# Design review: a two-helix minibinder against an ATPase alpha/beta subunit N-terminal domain

The target is the ATPase F1/V1/A1 complex alpha/beta subunit N-terminal domain-containing protein from an Armatimonadota bacterium.

Target sequence: MVVGKIWRISGPLVIAENMKGAQVYEVVEVGDEALIGEIIGLEGDRAIIQVYEDTGGLTVGEKVVGTGKPLLPY

The starting design is a 76-residue minibinder.

Starting sequence: MLTEREEKEEKLEFLIMKFLREIERLVVTTELYLKQAEKGGDKEKIGRRAANFIRKQLKKIKETFEEIKEAMKELA

The two are predicted to dock like this:
């Protein structure tokens, strides 16, 4: 189970650091409220996450928890 | 070089895969909302979050389904 932290928030996109072991298309829980999103890209130990819920209440430093369950690729 | 029919077949295949992914996203995310509610979180807030997501996701699924039906007619 991967546990990272929010590094940057840009609209519906969240970049998390400390995401080594995470997979593209993996569903993740974002922030203390556990908003649901999906990893759409990986750069080193950072993950680019599209969050499906409003990100207005998130702050940098909140946890990001991987589910270990990627959606099927195309 | 693709023929016109081969291009329509590729479009249909893309739409079908998009549709399946949209459905899988709905299933997986809905299961997570249910697990969050079962863990003693604020059920009203989780319910509103889930309803908002499901409404948006179902709209996408319905749109993709209509595109598939149209693409199938072009191949008939």
């Amino acid at each position: 189970m991967v546990v990272g932290k929010i590094w940057r928030i840009s609209g519906p996109l969240v970049i998390a650091e400390n995401m080594k072991g995470a997979q593209v298309y993996e569903v993740v829980e974002v922030g203390d409220e556990a908003l649901i999103g999906e990893i759409i890209g990986l750069e080193g130990d950072r993950a680019i996450i599209q969050v499906y819920e409003d990100t207005g209440g998130l702050t940098v430093g909140e946890k990001v928890v991987g589910t270990g369950k990627p959606l099927l690729p195309y | 070089m693709l023929t016109e029919r081969e291009e329509k077949e590729e479009k249909l295949e893309f739409l079908i895969m998009k549709f399946l992914r949209e459905i899988e996203r709905l299933v997986v995310t809905t299961e997570l909302y249910l697990k969050q509610a079962e863990k003693g979180g604020d059920k009203e807030k989780i319910g509103r979050r889930a309803a908002n997501f499901i409404r948006k996701q179902l709209k996408k699924i319905k749109e993709t389904f209509e595109e598939i039906k149209e693409a199938m007619k072009e191949l008939a």

Nothing here was measured: the structures are models, and the effect of each mutation was inferred from how a structure prediction model judged the interface.

In the starting model, helix 1 of the binder supplied most of the interface and helix 2 supported it from one side. At one end of helix 1, binder Met17 and Arg21 met target Tyr74, and Arg21 also touched target Tyr25 and Pro73. Binder Glu24 lay against target Leu71 and Leu72, and both Arg21 and Glu24 hydrogen-bonded to the backbone of target Leu72. Further along, binder Arg25 paired with target Glu38, while Val28, Thr29 and Leu32 covered a greasy patch that included target Val27 and Ile36. Binder Tyr33 and Gln36 added hydrogen bonds to target Glu53 and Glu29. From helix 2, Lys45 and Arg49 formed salt bridges with target Glu33 and Glu53, and Phe53 rested on target Tyr52.

## Round 1: Arg25Glu and Leu32Met

Both mutations fell on helix 1. Arg25 made a salt bridge with target Glu38, hydrogen-bonded to target Tyr52 and lay against target Tyr52 and Leu71. Leu32 was buried against target Val27, Ile36 and Thr67. Together the mutations were predicted to destabilize the complex strongly, so the starting design remained the current lead. Glu25 still touched target Tyr52 and Leu71, but its negative charge now sat near target Glu38. Met32 kept target Val27 and Ile36, exchanging Thr67 for Glu29. Repulsion between the two acids is a likely contributor, though the pair was not separated.

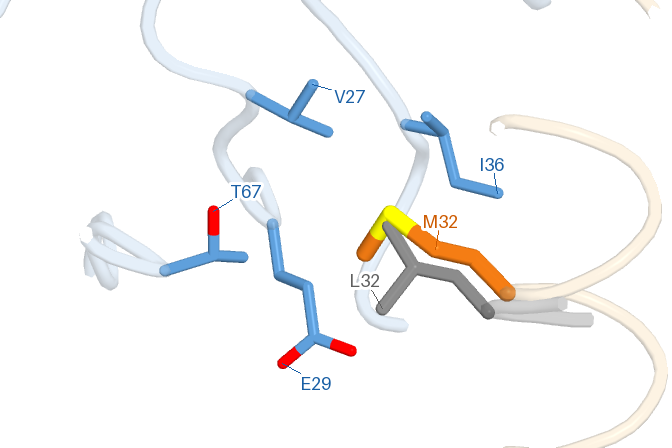
Close-up of Leu32Met with target Val27, Glu29, Ile36 and Thr67; the old side chain is gray, the new one orange and the target's residues blue. These views use one predicted model apiece and draw its polar contacts as dashes; some don't hold up in repeat predictions, and the text doesn't count them.

## Round 2: Phe53Ala

This single mutation was on helix 2, where the Phe53 ring rested on target Tyr52. Predicted affinity decreased relative to the current lead, and Phe53 was kept. Ala53 had no lasting contact with the target. The small methyl group was probably too short to replace the lost hydrophobic surface.

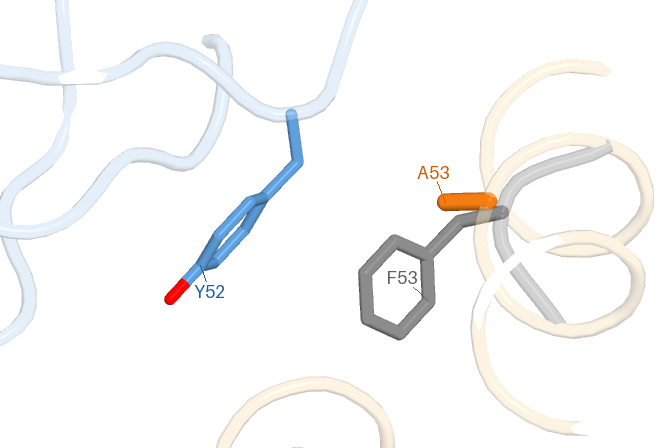
Close-up of Phe53Ala beside target Tyr52.

## Round 3: Glu24Ala and Lys45Leu

Glu24, on helix 1, lay against target Leu71 and Leu72 and hydrogen-bonded to the backbone of Leu72. Lys45, on helix 2, formed a salt bridge with target Glu33. The double mutant was predicted to be deleterious, and neither change was carried forward. Ala24 touched only target Leu71, and Leu45 made no stable contact with the target. Nearby, binder Arg49 also lost its hydrogen bond to the backbone of target Glu33. Both new side chains lacked the polar groups behind the lost interactions, which may explain the result, but the share due to each is unknown.

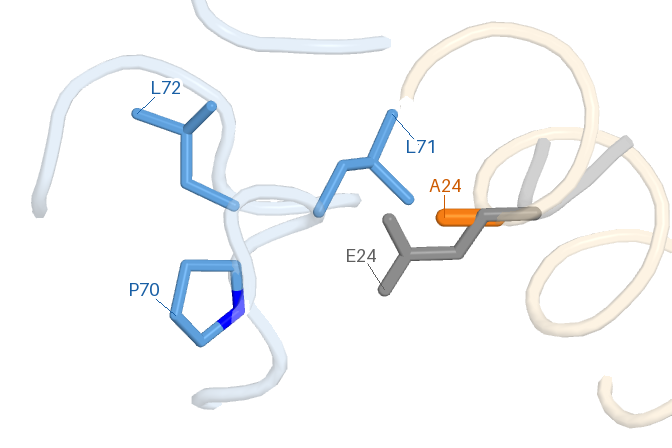
Close-up of Glu24Ala with target Pro70, Leu71 and Leu72.

## Round 4: Leu32Phe and Lys45Asn

Leu32 was again the buried residue against target Val27, Ile36 and Thr67, and Lys45 the partner of target Glu33. This pair was predicted to destabilize the complex by a wide margin, leaving the starting design as the current lead. The model did not place the variant reliably enough for its new contacts to be described. Phenylalanine is bulkier than leucine, and asparagine carries no charge to pair with Glu33; either could have contributed, but the prediction cannot tell them apart.

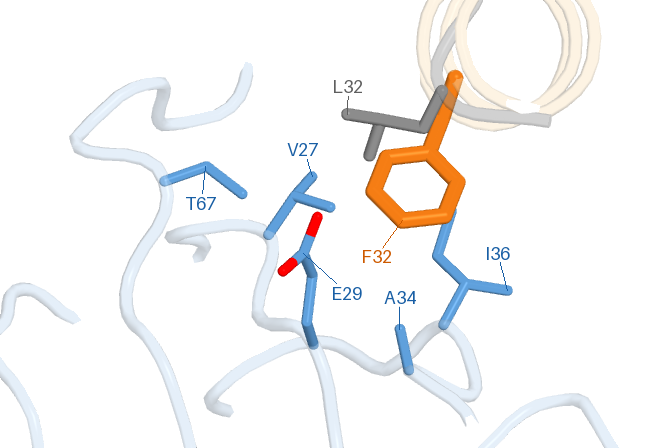
Close-up of Leu32Phe with target Val27, Glu29, Ala34, Ile36 and Thr67.

## Round 5: Arg25Met and Thr29Phe

Here Arg25, with its salt bridge to target Glu38 and its contacts with target Tyr52 and Leu71, was changed together with Thr29, one turn further along helix 1, which touched only target Ile36. The double mutant was predicted to stabilize the complex, and both mutations entered the current lead. Met25 kept its contact with target Tyr52 but gave up the salt bridge. Phe29 reached target Val27, Ile36 and Tyr52. There was a cost nearby: binder Val28 and Leu32 both lost contact with target Val27, and Leu32 also let go of Thr67. The larger hydrophobic surface at position 29 probably helped, although the mutations were not tested apart.

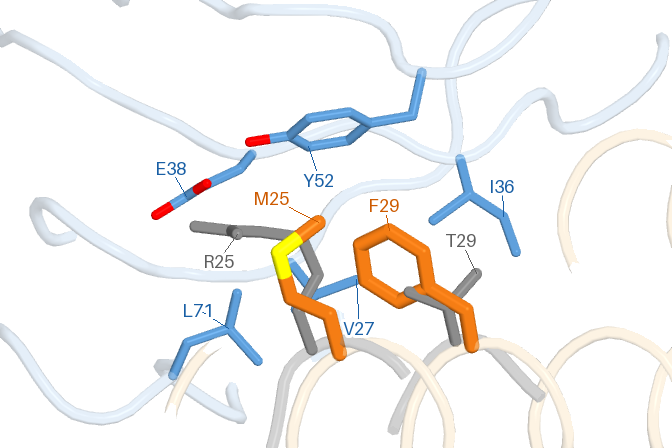
Close-up of Arg25Met and Thr29Phe with target Val27, Ile36, Glu38, Tyr52 and Leu71.

## Round 6: Met17Val and Tyr33Lys

Met17, near the start of the helix 1 contact surface, lay against target Tyr74. Tyr33, further along the same helix, touched target Ile36 and Glu53 and hydrogen-bonded to Glu53. Predicted affinity decreased sharply, and the current lead kept its Met17 and Tyr33. Val17 still met target Tyr74. Lys33 formed a salt bridge with target Glu53 but no longer covered Ile36, and binder Phe29 lost its contacts with target Val27 and Tyr52. One reading is that the new charge pair did not make up for the lost aromatic surface, though Met17Val may also have played a part.

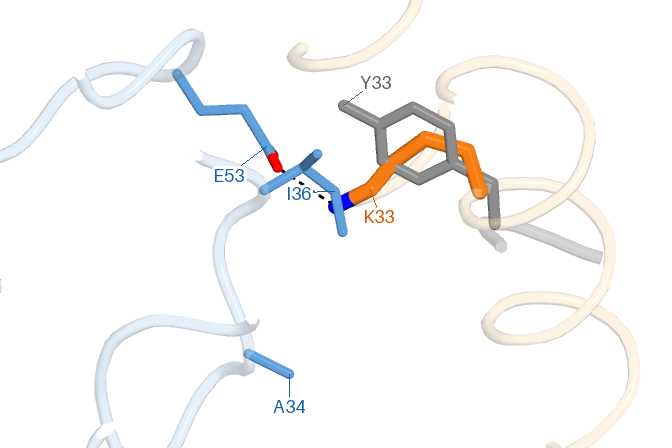
Close-up of Tyr33Lys with target Ala34, Ile36 and Glu53.

## Round 7: Leu32Tyr

In the current lead, Leu32 touched target Ile36 alone. Changing it to tyrosine, with no other mutation, was predicted to destabilize the complex, so leucine stayed. Tyr32 still lay against target Ile36 and added both contact and a hydrogen bond with target Glu29. However, binder Gln36 lost its own hydrogen bond to that same glutamate. The new bond thus came at the expense of an existing one, and the bulkier, more polar ring probably suited this greasy spot less well.

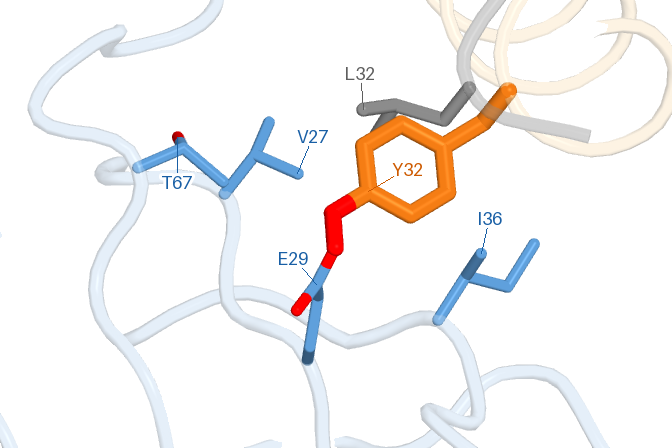
Close-up of Leu32Tyr with target Val27, Glu29, Ile36 and Thr67.

## Round 8: Phe14Met and Glu24Phe

Phe14, on helix 1, had no stable contact with the target. Glu24 still lay against target Leu71 and Leu72 and hydrogen-bonded to the backbone of Leu72. The pair was predicted to be deleterious, and the current lead was unchanged. Met14 was as remote from the target as its predecessor. Phe24 lay against target Leu72 and Pro73 but could not form the hydrogen bond with its side chain. Elsewhere, binder Arg21 lost its contact with target Tyr74, and Arg49 its packing on Glu53. Losing a polar partner for the Leu72 backbone is a plausible cause, with Phe14Met a possible contributor.

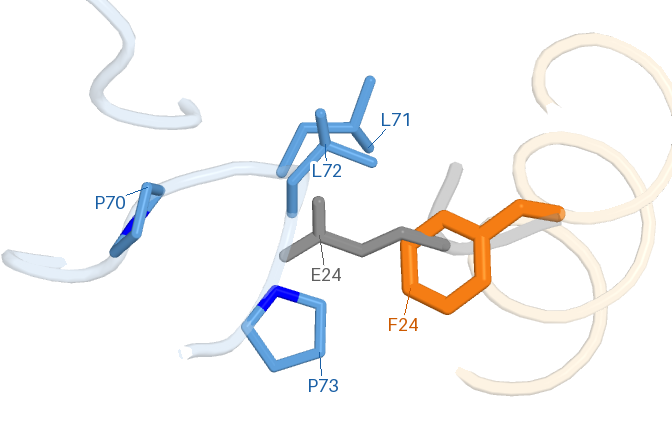
Close-up of Glu24Phe with target Pro70, Leu71, Leu72 and Pro73.

## Round 9: Phe14Leu and Phe29Val

Phe14 still made no stable contact with the target, whereas Phe29 covered target Val27, Ile36 and Tyr52. Predicted affinity decreased for this double mutant, and both phenylalanines were retained. Leu14 also stayed clear of the target, while Val29 kept only target Ile36. Binder Arg21 regained a hydrogen bond to the backbone of target Leu72, and the backbone of Lys18 gained one to Tyr74, yet the prediction still fell. Valine is much smaller than phenylalanine, so lost hydrophobic coverage is the likeliest explanation.

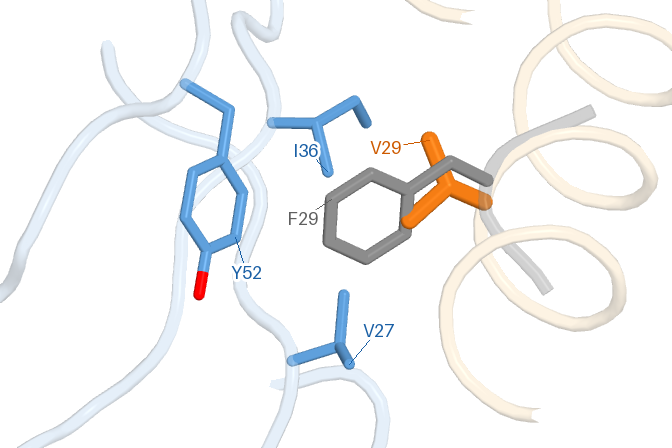
Close-up of Phe29Val with target Val27, Ile36 and Tyr52.

## Round 10: Met25Ile and Tyr33Phe

Met25 lay against target Tyr52, and Tyr33 touched target Ile36 and Glu53 with a hydrogen bond to the latter. The two mutations together were predicted to be neutral, and the current lead was not replaced. Ile25 kept the contact with target Tyr52. Phe33 kept both of its neighbors but lost the hydrogen bond, since it lacks tyrosine's hydroxyl. The preserved hydrophobic contacts may account for the small net effect, although opposing effects of the two mutations cannot be excluded.

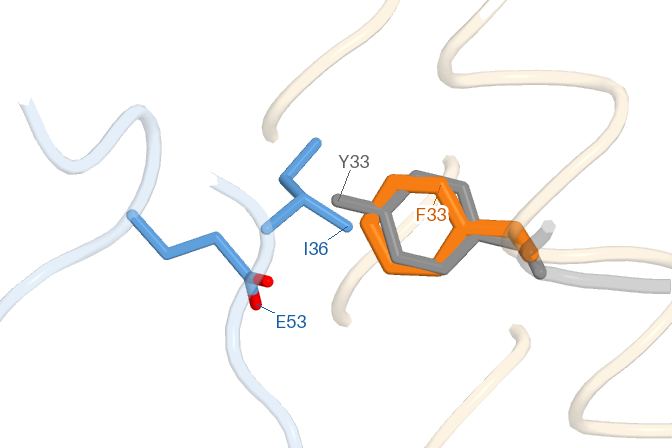
Close-up of Tyr33Phe with target Ile36 and Glu53.

## Round 11: Phe53Met

By this stage Phe53, on helix 2, had only marginal contact with target Tyr52. Replacing it with methionine was predicted to be beneficial, and Met53 joined the current lead. The new side chain lay against both target Tyr52 and Glu53. Binder Met25 and Arg21 each gained contact with target Leu71, and Arg21 hydrogen-bonded to the backbone of Leu72, while Arg49 lost its packing on Glu53. Methionine is flexible as well as hydrophobic, which may have let it fit beside Tyr52 more closely than the rigid ring.

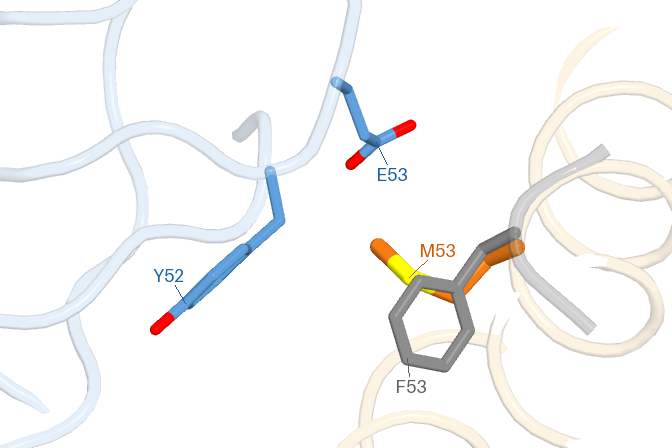
Close-up of Phe53Met with target Tyr52 and Glu53.

## Round 12: Glu24Asp and Gly47Ala

Glu24 was in its familiar place, touching target Leu71 and Leu72 and hydrogen-bonding to the backbone of Leu72. Gly47, on helix 2, had no stable contact with the target. The pair was predicted to stabilize the complex, and both mutations were carried forward. Asp24 kept the hydrogen bond and its contact with Leu72 but dropped Leu71, which binder Phe29 now touched. Ala47 remained away from the target, and Arg49 again packed on Glu53. The contacts do not show which mutation was responsible; alanine generally favors a helix more than glycine does, so an indirect effect is possible.

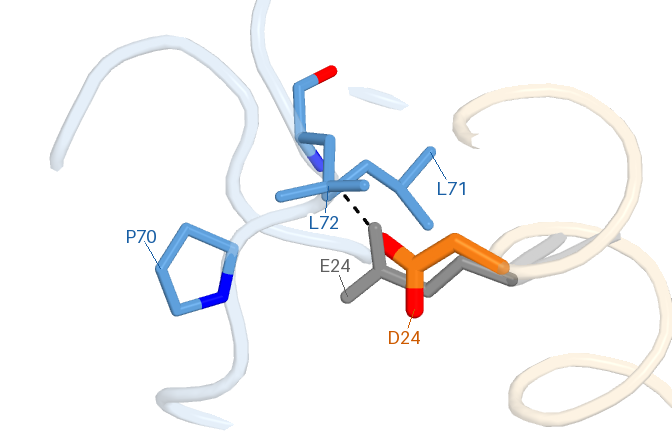
Close-up of Glu24Asp with target Pro70, Leu71 and Leu72.

## Round 13: Leu20Phe and Gln36Phe

Leu20, on helix 1, only grazed target Leu72. Gln36, near the far end of the helix 1 interface, hydrogen-bonded to target Glu29 and to the backbone of Ala34. The double mutant was predicted to be severely deleterious, and the current lead stood. Its binding pose was too uncertain for any new contacts to be read. Phenylalanine cannot replace glutamine's side-chain hydrogen bonds, a likely problem at position 36, but the part played by Leu20Phe is unresolved.

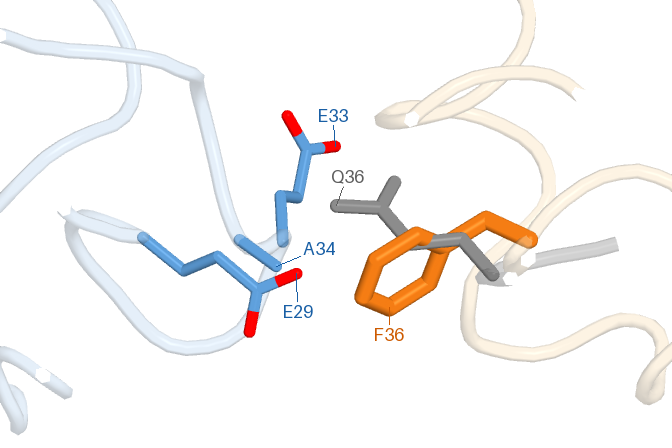
Close-up of Gln36Phe with target Glu29, Glu33 and Ala34, the variant laid onto the earlier design's pose.

## Round 14: Phe14Leu

Phe14 was mutated alone this time, still without a stable contact to the target. The change was predicted to be neutral, and phenylalanine was retained. Leu14 made no stable contact either, consistent with a position where one hydrophobic residue can stand in for another without disturbing the interface.

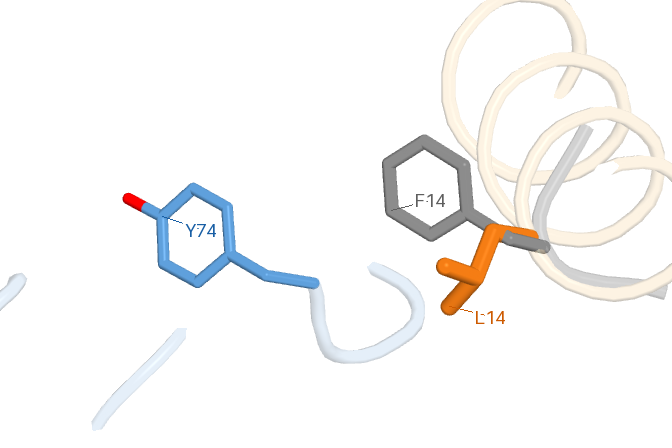
Close-up of Phe14Leu with target Tyr74.

## Round 15: Lys18Ala and Arg21Pro

Lys18 lay against target Tyr74. Arg21 did more: it made a salt bridge with target Glu38, hydrogen-bonded to the backbone of Leu72 and touched Tyr74. Predicted affinity decreased drastically, and neither mutation was kept. No trustworthy placement emerged for the variant, so its contacts cannot be listed. Proline removes arginine's charge and tends to disrupt a helix, which probably explains much of the loss, though Lys18Ala was never tested alone.

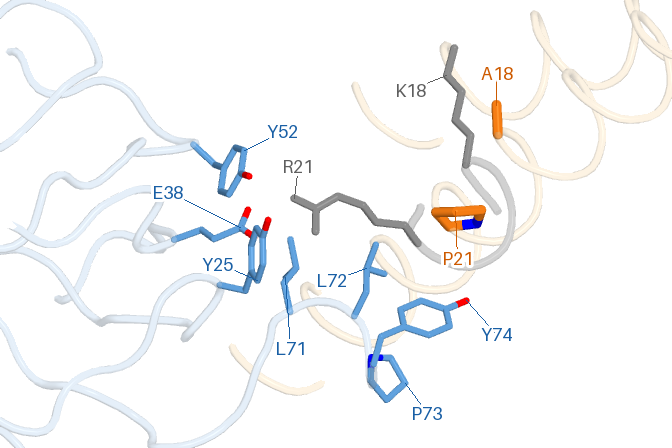
Close-up of Arg21Pro and Lys18Ala with target Tyr25, Glu38, Tyr52, Leu71, Leu72, Pro73 and Tyr74.

## Round 16: Phe29Ile and Lys35Glu

Phe29 now covered target Val27, Ile36, Tyr52 and Leu71. Lys35, also on helix 1, had no stable contact with the target. Together the mutations were predicted to destabilize the complex, and the current lead was left intact. Ile29 made only slight contact with target Ile36, and Glu35 came just within reach of Lys69. As isoleucine is smaller than phenylalanine, the lost coverage at position 29 is the probable reason, with any effect of Lys35Glu unseparated.

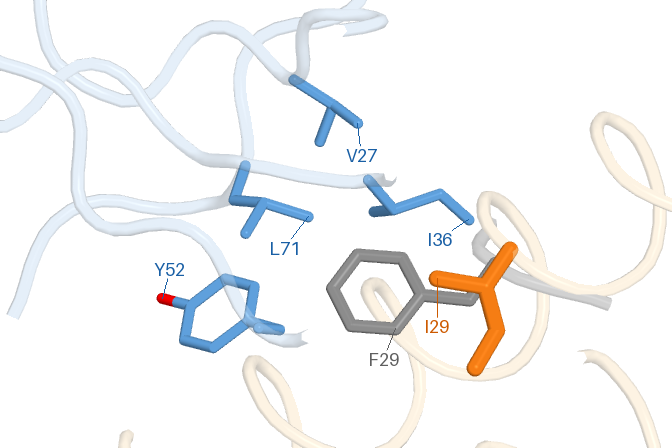
Close-up of Phe29Ile with target Val27, Ile36, Tyr52 and Leu71.

## The final design

The best design overall was the one set in round 12, carrying Glu24Asp, Arg25Met, Thr29Phe, Gly47Ala and Phe53Met. It was predicted to be a large improvement on the start, with a confidently modelled interface.

Final sequence: MLTEREEKEEKLEFLIMKFLREIDMLVVFTELYLKQAEKGGDKEKIARRAANMIRKQLKKIKETFEEIKEAMKELA

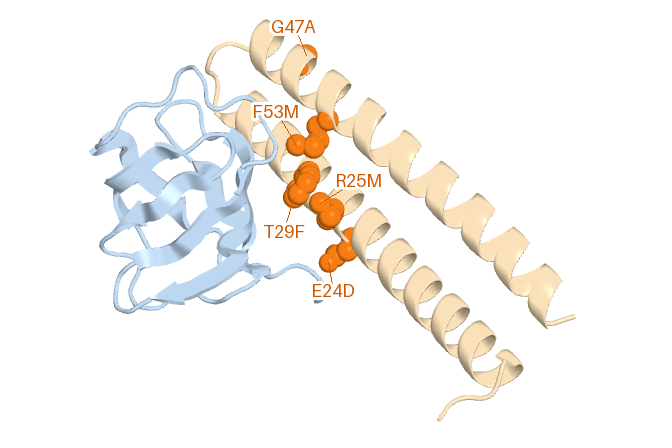
The whole final complex, with the target in pale blue, the binder in pale orange and the side chains that differ from the start as orange spheres.

## What this target wants from a binder

The predictions favor a hydrophobic center on helix 1, flanked by polar and charged anchors. Position 29 is the clearest case: phenylalanine spanned target Val27, Ile36, Tyr52 and Leu71 in the final model, and both smaller replacements, valine and isoleucine, came with losses. Leucine is favored at position 32, where tyrosine alone was worse and methionine and phenylalanine failed in company. Position 25 accepted methionine, and probably isoleucine, against target Tyr52; glutamate near target Glu38 is best avoided. At position 33 an aromatic ring looks more important than its hydroxyl.

Around that center, a short acidic side chain at position 24 is favored for the backbone of target Leu72, since alanine and phenylalanine both appeared in losing pairs. Arg21 and Gln36 are best kept for their hydrogen bonds, and proline at position 21 avoided, although each was tested only alongside another mutation. On helix 2, Lys45 facing target Glu33 is worth keeping on similarly shared evidence. Arg49, which was never varied, held target Glu53 and the nearby backbone. Position 53 favored flexible methionine over phenylalanine beside target Tyr52, and alanine was too small. Away from the target, position 14 tolerated leucine, while the value of alanine at position 47 remains open.